# Substitutions in a minibinder against a RelE/ParE family toxin

A tryptophan, the only one in the target, lay on a strand at the site examined here, near a loop bearing two phenylalanines. The target was a type II toxin-antitoxin system RelE/ParE family toxin from Alphaproteobacteria, possibly a single domain of it, and the binder was an 81-residue helical miniprotein. Nothing was measured in a laboratory: all structures and outcomes were computed predictions.

Target sequence: MHVRFSDTAEADLQAIYDHIEDDSPQAAQKVVDRLIFAAYQLGDFPFLGRPGKIQQTREWSVSGTSYFIVYAINDDGAHIDVETIIHTSRLFPSDEA

Starting binder: MREMMAKLRRLVARLRYLAAQESDDFLAVYREASAQHNRIAEAADPDDEEVWSFVEEMYERQVGLKQQWDRAQRRKAGLPQ

Computed backbone of the complex, before any changes:
């Protein structure tokens, strides 16, 4: 399947880079590259994430990072829509759940 | 589900062997393992932690072997690692 990033997911990747870059630009790049690679793997493994709290979404925790990918398998059967990428310590609503 | 999981374990074991041998048969078995992985993950109960732990473990093994295979193919072709 073809993987597409939403505008939100692209902004999330930038925010992740910026957050980590304060400590290490090299670490920031490694994490972002790993998340991008993981997102593209969903094209071959569409069901790798568990069904999410939001109807019609799946959630996949990317091993070796503190992030998970929220995505949808589009009804056209051809696309994976990456909707957002979230840090586990910032789980909404981690403070409210 | 146990039979589907056992089949994937055998496919991943075969991938490990084929990657070590740098065999041209790797990609065909990789595609079969990927299809089996998707069948298991699609059928899995969202709350079955044992199955989801298995799904994650097999994914990591399978992708690691593909990366190993890809490195070997680039080396044979004289390409950058």
């Amino acid at each position: 399947m073809h993987v597409r990033f939403s505008d939100t997911a692209e902004a999330d990747l930038q925010a992740i880079y910026d957050h980590i870059e304060d400590d290490s630009p090299q670490a920031a790049q490694k994490v972002v590259d790993r998340l991008i690679f993981a997102a593209y793997q969903l094209g071959d493994f569409p069901f790798l994430g568990r069904p999410g709290k939001i109807q019609q979404t799946r959630e996949w925790s990317v091993s070796g990072t503190s992030y998970f990918i929220v995505y949808a398998i589009n009804d056209d059967g051809a696309h994976i829509d990456v909707e957002t990428i979230i840090h586990t310590s910032r789980l909404f609503p981690s403070d409210e759940a | 589900m146990r039979e589907m999981m056992a089949k994937l374990r055998r496919l991943v074991a075969r991938l490990r062997y084929l990657a070590a041998q740098e065999s041209d048969d790797f990609l065909a078995v990789y595609r079969e393992a990927s299809a089996q992985h998707n069948r298991i993950a699609e059928a899995a109960d969202p709350d079955d932690e044992e199955v989801w732990s298995f799904v994650e473990e097999m994914y990591e093994r399978q992708v690691g072997l593909k990366q190993q295979w890809d490195r070997a193919q680039r080396r044979k072709a004289g390409l950058p690692q």

Each variant was built on the best design so far, the incumbent, and compared with it. All substitutions were in the binder and were carried forward only where stated.

## p.Glu42Arg

Binder Glu42, in helix 2, rested against target Phe47. For p.Glu42Arg, the model expected binding to hold. Arginine kept the contact, suggesting that charge mattered little here.

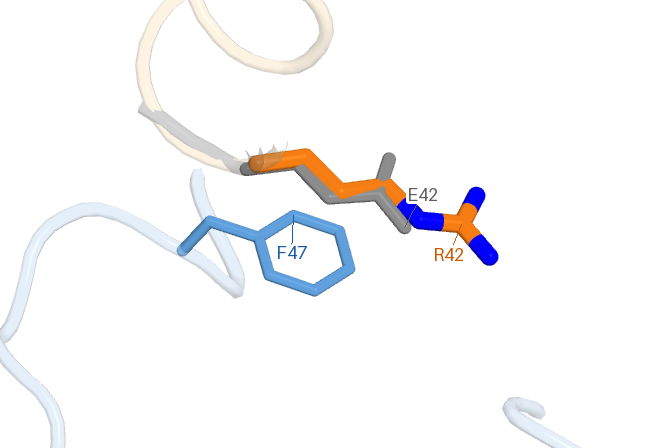
The p.Glu42Arg substitution by target Phe47, with the old side chain gray, the new one orange and target residues blue. In every panel, a dashed line is a polar contact in that particular model; the text follows the consensus of the predictions, so the two can differ.

## p.Glu56Asp

Binder Glu56, in helix 3, had no consistent target partner. With p.Glu56Asp, predicted binding was essentially unchanged. The shorter acid only grazed target Trp60, probably too lightly to matter.

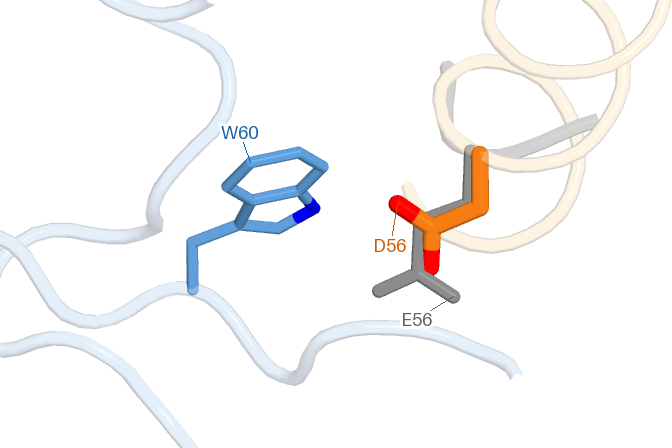
The p.Glu56Asp substitution by target Trp60.

## p.Tyr59Lys

Binder Tyr59, in helix 3, lay against target Gln41, Phe45, Leu48 and Trp60. With p.Tyr59Lys, the modelled hold on the target loosened sharply. No reliable complex was predicted, presumably because a flexible, charged chain could not replace a broad ring in this largely hydrophobic patch.

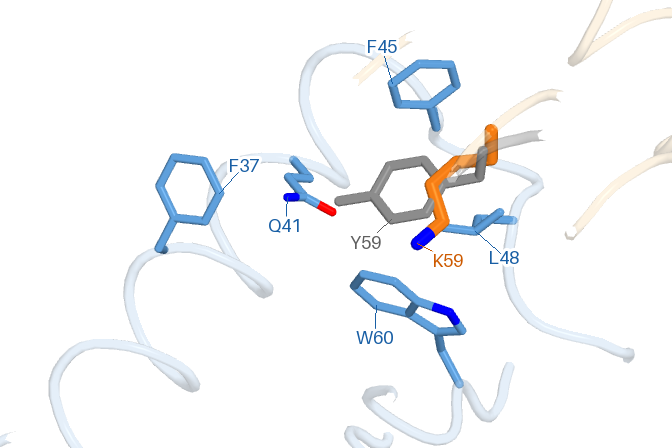
The p.Tyr59Lys substitution among target Phe37, Gln41, Phe45, Leu48 and Trp60.

## p.Val55Ala

Binder Val55, in helix 3, only brushed target Leu48. With p.Val55Ala, the binder was predicted to grip far worse. Its placement became uncertain. So light a contact did not explain the loss, although valine may have supported the binder's own helix packing.

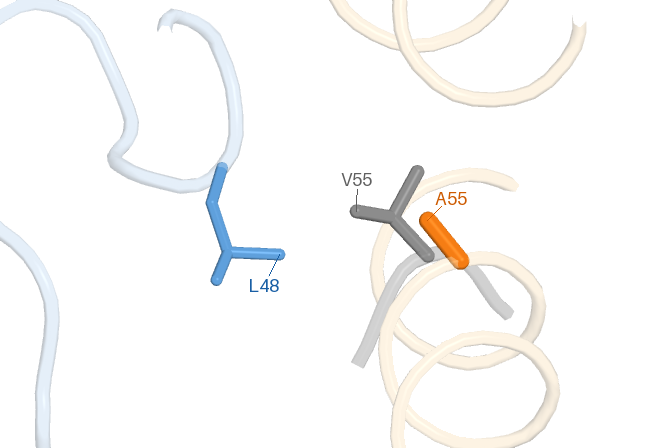
The p.Val55Ala substitution by target Leu48.

## p.Glu42Asn and p.Pro46Val

Binder Glu42 touched target Phe47, while binder Pro46, in the loop between helices 2 and 3, met target Pro51. In the variant with p.Glu42Asn and p.Pro46Val, predicted affinity decreased greatly. No dependable structure emerged to show which substitution was responsible.

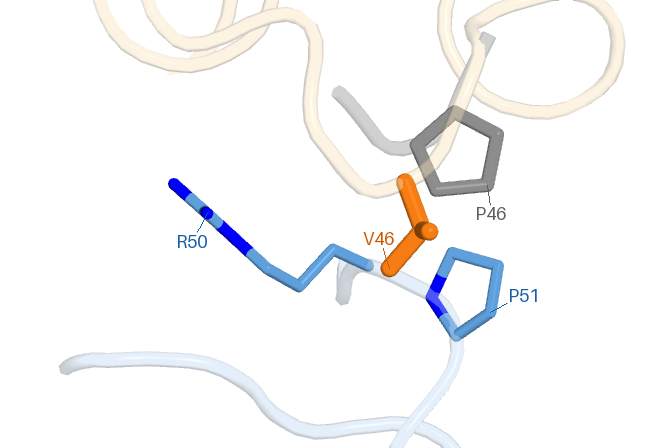
The p.Pro46Val substitution by target Arg50 and Pro51.

## p.Ala41Ile and p.Trp52Tyr

Binder Ala41, in helix 2, adjoined target Phe47, and binder Trp52, in helix 3, covered target Gly49 and Arg50. Introduced together, p.Ala41Ile and p.Trp52Tyr produced a large predicted loss in binding. The model could not place the binder with confidence. Isoleucine may have crowded the target loop, or tyrosine may have covered too little of it.

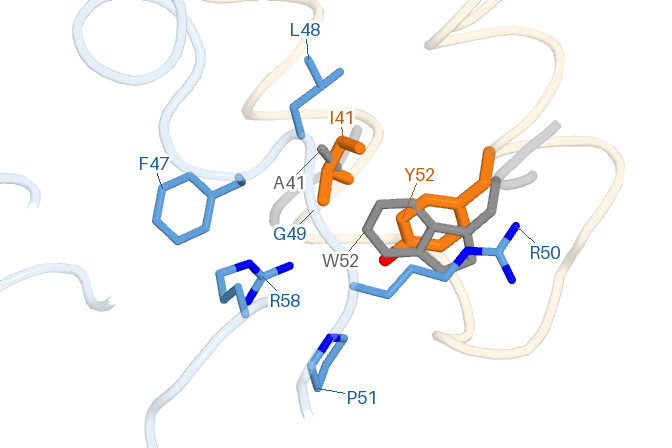
The p.Trp52Tyr and p.Ala41Ile substitutions along target Phe47 to Pro51 and Arg58.

## p.Gln62Met

Binder Gln62, in helix 3, leaned on target Phe45. For p.Gln62Met, the model expected binding to rise, and the variant became the incumbent. Methionine kept that contact, and binder Pro46 gained a backbone hydrogen bond to target Arg50. A nonpolar, sulfur-containing chain probably suited the aromatic ring better than an amide did.

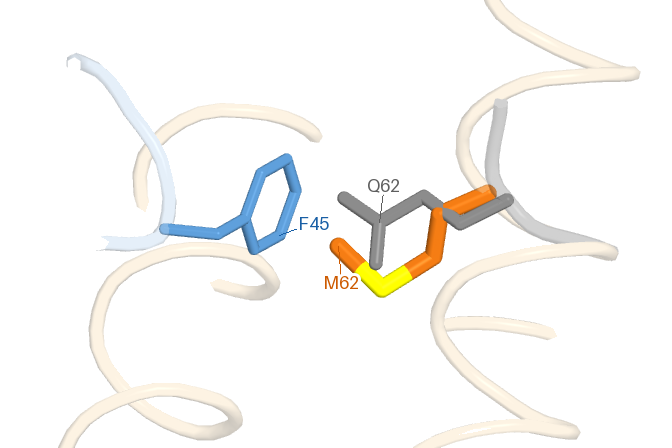
The p.Gln62Met substitution by target Phe45.

## p.Tyr59Leu

Binder Tyr59 now hydrogen-bonded to target Gln41 while retaining its earlier packing. With p.Tyr59Leu, predicted binding was greatly weakened. No trustworthy arrangement was found. Hydrophobicity alone appeared insufficient, as leucine lacked both the flat ring and the hydroxyl.

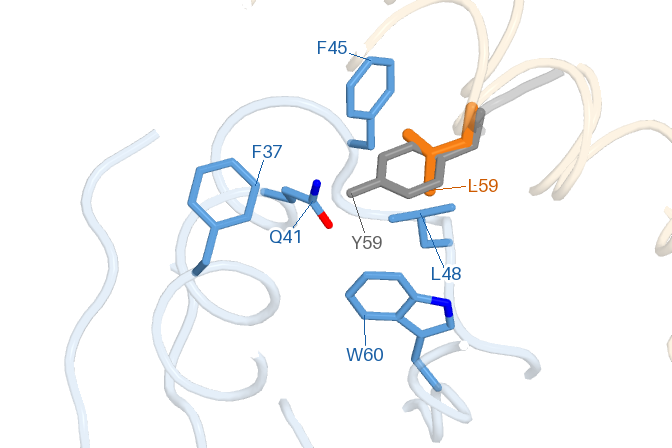
The p.Tyr59Leu substitution among target Phe37, Gln41, Phe45, Leu48 and Trp60.

## p.Asn38Val and p.Glu49His

Binder Asn38, in helix 2, hydrogen-bonded to the backbone of target Asp44 and touched target Pro46 and Phe47. Binder Glu49, in helix 3, formed a salt bridge with target Arg50. With p.Asn38Val and p.Glu49His, the predicted hold loosened severely. The complex could not be modelled reliably. Valine's side chain could not have kept the hydrogen bond, nor histidine the salt bridge, but the effects were not separated.

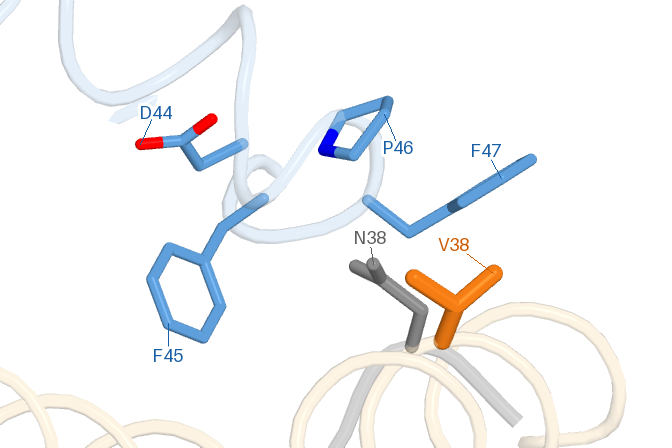
The p.Asn38Val substitution along target Asp44, Phe45, Pro46 and Phe47.

## p.Ser34Ile

Binder Ser34, in helix 2, touched target Phe45. With p.Ser34Ile, the binder was predicted to grip better, and this variant became the incumbent. Isoleucine reached target Asp44 as well as Phe45, and its larger nonpolar surface probably buried more of the ring.

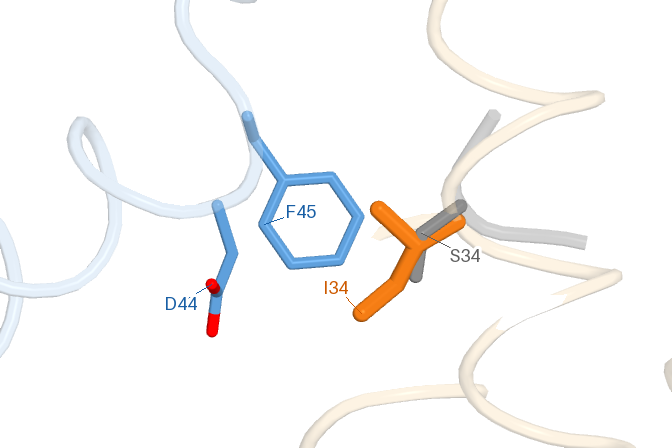
The p.Ser34Ile substitution by target Asp44 and Phe45.

## p.Tyr59His and p.Val63Ser

Binder Tyr59 occupied the patch around target Leu48 and Trp60, and binder Val63, further along helix 3, met target Phe37. In the variant with p.Tyr59His and p.Val63Ser, predicted affinity decreased. Both new residues hydrogen-bonded to target Gln41. Histidine still touched target Phe45, Leu48 and Trp60, but serine lost target Phe37. A ring at position 59 seemed to preserve the arrangement, while the new polar bonds apparently did not repay the lost nonpolar packing.

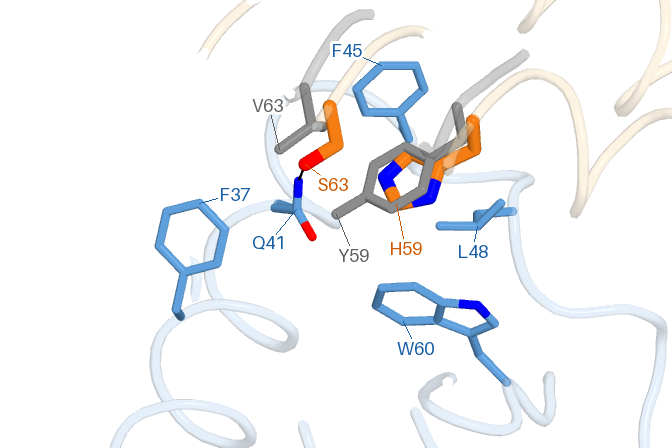
The p.Tyr59His and p.Val63Ser substitutions among target Phe37, Gln41, Phe45, Leu48 and Trp60.

## p.Ala41Ser and p.Glu49Leu

Binder Ala41 touched target Phe47, and binder Glu49 paired with target Arg50. Introduced together, p.Ala41Ser and p.Glu49Leu produced no net change in predicted binding. Serine kept its contact, whereas leucine merely skimmed target Arg50. The salt bridge thus looked dispensable, which cast suspicion on p.Asn38Val in the earlier pair.

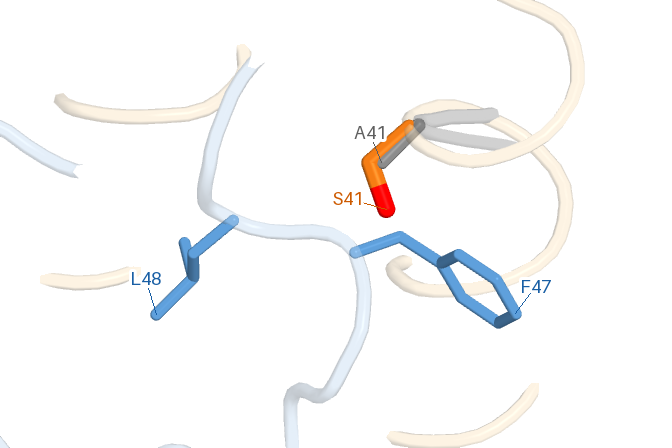
The p.Ala41Ser substitution by target Phe47 and Leu48.

## p.Ile34Lys and p.Glu42Asp

Binder Ile34 lay against target Asp44 and Phe45, and binder Glu42 against target Phe47. For p.Ile34Lys with p.Glu42Asp, the model expected binding to fall steeply. Both kept their phenylalanine contacts and added salt bridges, lysine to target Asp44 and aspartate to target Arg58. Binder Trp52 gained target Pro51, but binder Val63 lost target Phe37. The ion pairs may have shifted the binder at the expense of hydrophobic packing, although neither substitution was tested alone.

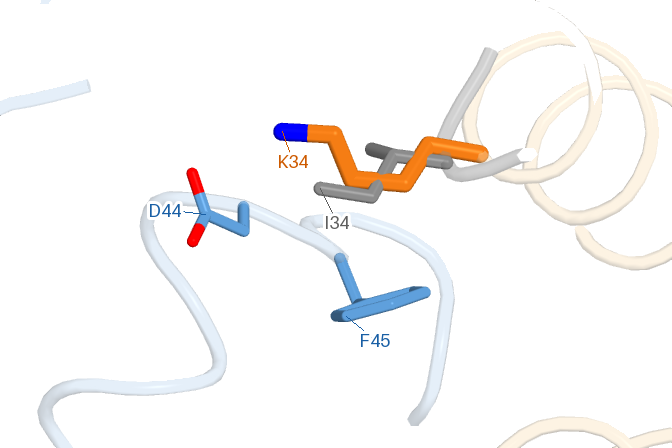
The p.Ile34Lys substitution by target Asp44 and Phe45.

## p.Ala41His and p.Glu60Asp

Binder Ala41 sat against target Phe47, and binder Glu60, in helix 3, grazed target Ser63. With p.Ala41His and p.Glu60Asp, predicted binding was greatly weakened. Histidine touched target Phe47 and Leu48 and hydrogen-bonded to the Phe47 backbone, while aspartate found no stable partner. Binder Pro46 lost its hold on target Arg50 and Pro51. The bulkier histidine may have wedged the loops apart, though the aspartate could also have contributed.

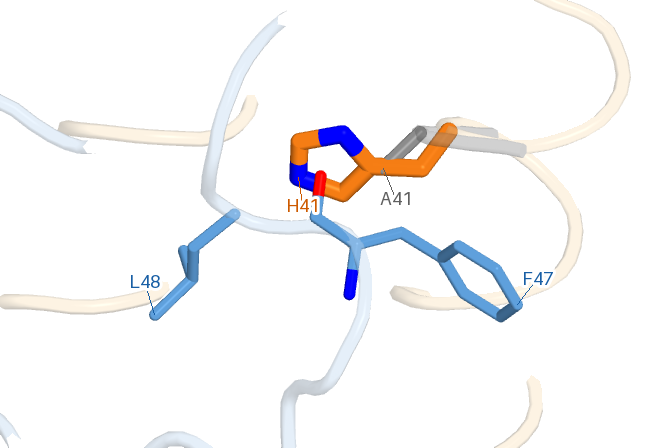
The p.Ala41His substitution by target Phe47 and Leu48.

## p.Ala41Gly and p.Glu56Asp

Binder Ala41 contacted target Phe47, whereas binder Glu56 had no regular partner. With p.Ala41Gly and p.Glu56Asp, the predicted hold tightened, and both passed into the new incumbent. Glycine only brushed target Phe47 and Arg58, and aspartate only brushed target Leu48 and Trp60. However, binder Asn38 gained packing against target Phe45 and a hydrogen bond to the target Phe47 backbone, and binder Trp52 reached target Pro51. Removing the methyl group may have let the target loop settle closer. The earlier neutrality of p.Glu56Asp fitted this reading, but glycine was not tested alone.

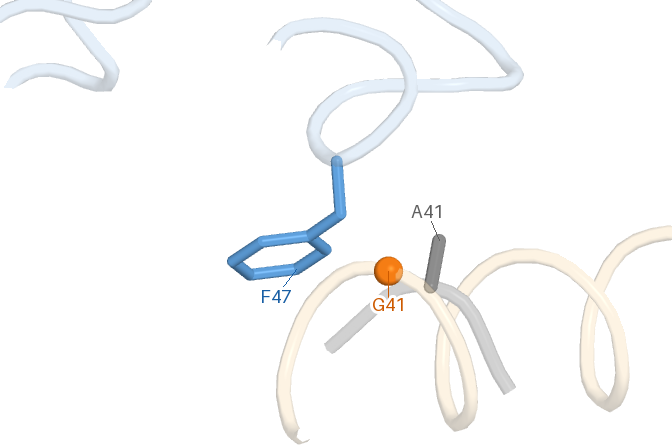
The p.Ala41Gly substitution by target Phe47.

## p.Trp52Glu

Binder Trp52 now spanned target Gly49, Arg50 and Pro51. With p.Trp52Glu, the binder was predicted to grip far worse. Glutamate formed a salt bridge with target Arg50 but touched neither of its neighbours. Binder Asn38 lost its newly gained contacts, and binder Pro46 lost its backbone hydrogen bond. The broad indole had probably steadied the whole loop in a way an ion pair could not.

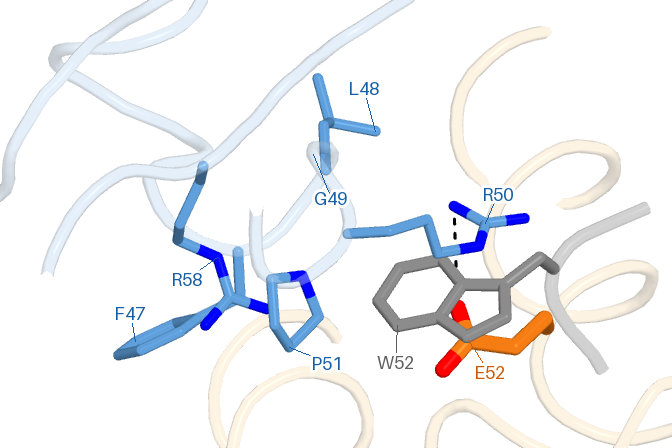
The p.Trp52Glu substitution along target Phe47 to Pro51 and Arg58.

## p.Glu42Gln and p.Pro46Val

Binder Glu42 touched target Phe47, and binder Pro46 met target Pro51 while hydrogen-bonding through its backbone to target Arg50. In the variant with p.Glu42Gln and p.Pro46Val, predicted affinity roughly matched the incumbent's. All these contacts survived, and valine also leaned on target Arg50. Proline therefore seemed replaceable, so the earlier loss with p.Pro46Val may have reflected the accompanying asparagine or the different background.

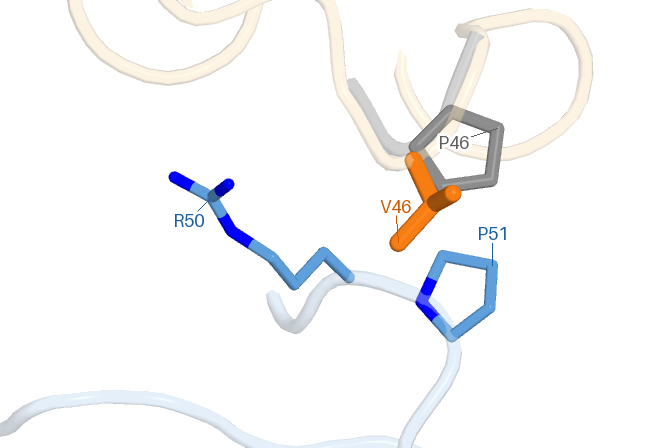
The p.Pro46Val substitution by target Arg50 and Pro51.

## p.Glu42Ala

Binder Glu42 still rested against target Phe47. Introduced into the incumbent, p.Glu42Ala produced no net change in predicted binding. Alanine retained the contact, although binder Asn38 no longer touched target Phe45. The outer part of the glutamate apparently contributed little.

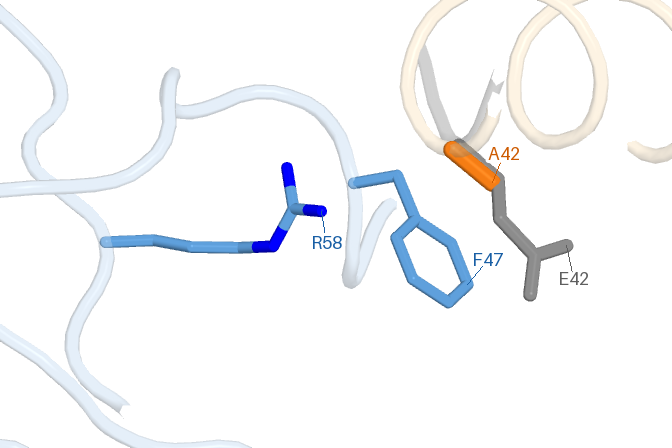
The p.Glu42Ala substitution by target Phe47 and Arg58.

## The resulting design

The best design carried p.Ser34Ile, p.Ala41Gly, p.Glu56Asp and p.Gln62Met. Its interface was modelled with confidence, and it was predicted to bind far better than the starting binder.

Final binder: MREMMAKLRRLVARLRYLAAQESDDFLAVYREAIAQHNRIGEAADPDDEEVWSFVDEMYERMVGLKQQWDRAQRRKAGLPQ

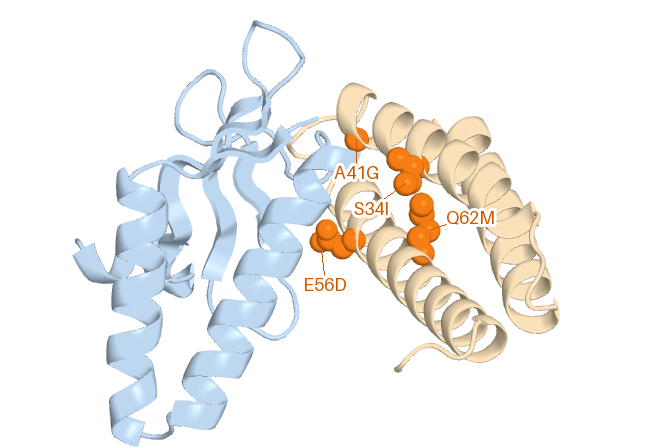
The final complex, with the target pale blue, the binder pale orange and side chains differing from the start as orange spheres.

## What the predictions favored at this site

The predictions favored close nonpolar cover of the target loop from Phe45 to Pro51. Binder Tyr59 and Trp52 appeared to carry the interface, and every variant replacing either large ring fared worse. Hydrophobic residues at binder positions 34 and 62 suited target Phe45. Binder Val55, against target Leu48, was best retained. On evidence from paired substitutions only, so were binder Val63, against target Phe37, and binder Asn38, whose amide bonded to the loop backbone.

Binder position 41 favored a very small residue, and both variants with a bulky one there fared far worse. Binder positions 46, 49 and 56 tolerated some change. Position 42 accepted arginine, glutamine or alanine, although asparagine and aspartate appeared only in pairs with large predicted losses. Above all, the predictions disfavored trading aromatic or hydrophobic packing for salt bridges or hydrogen bonds.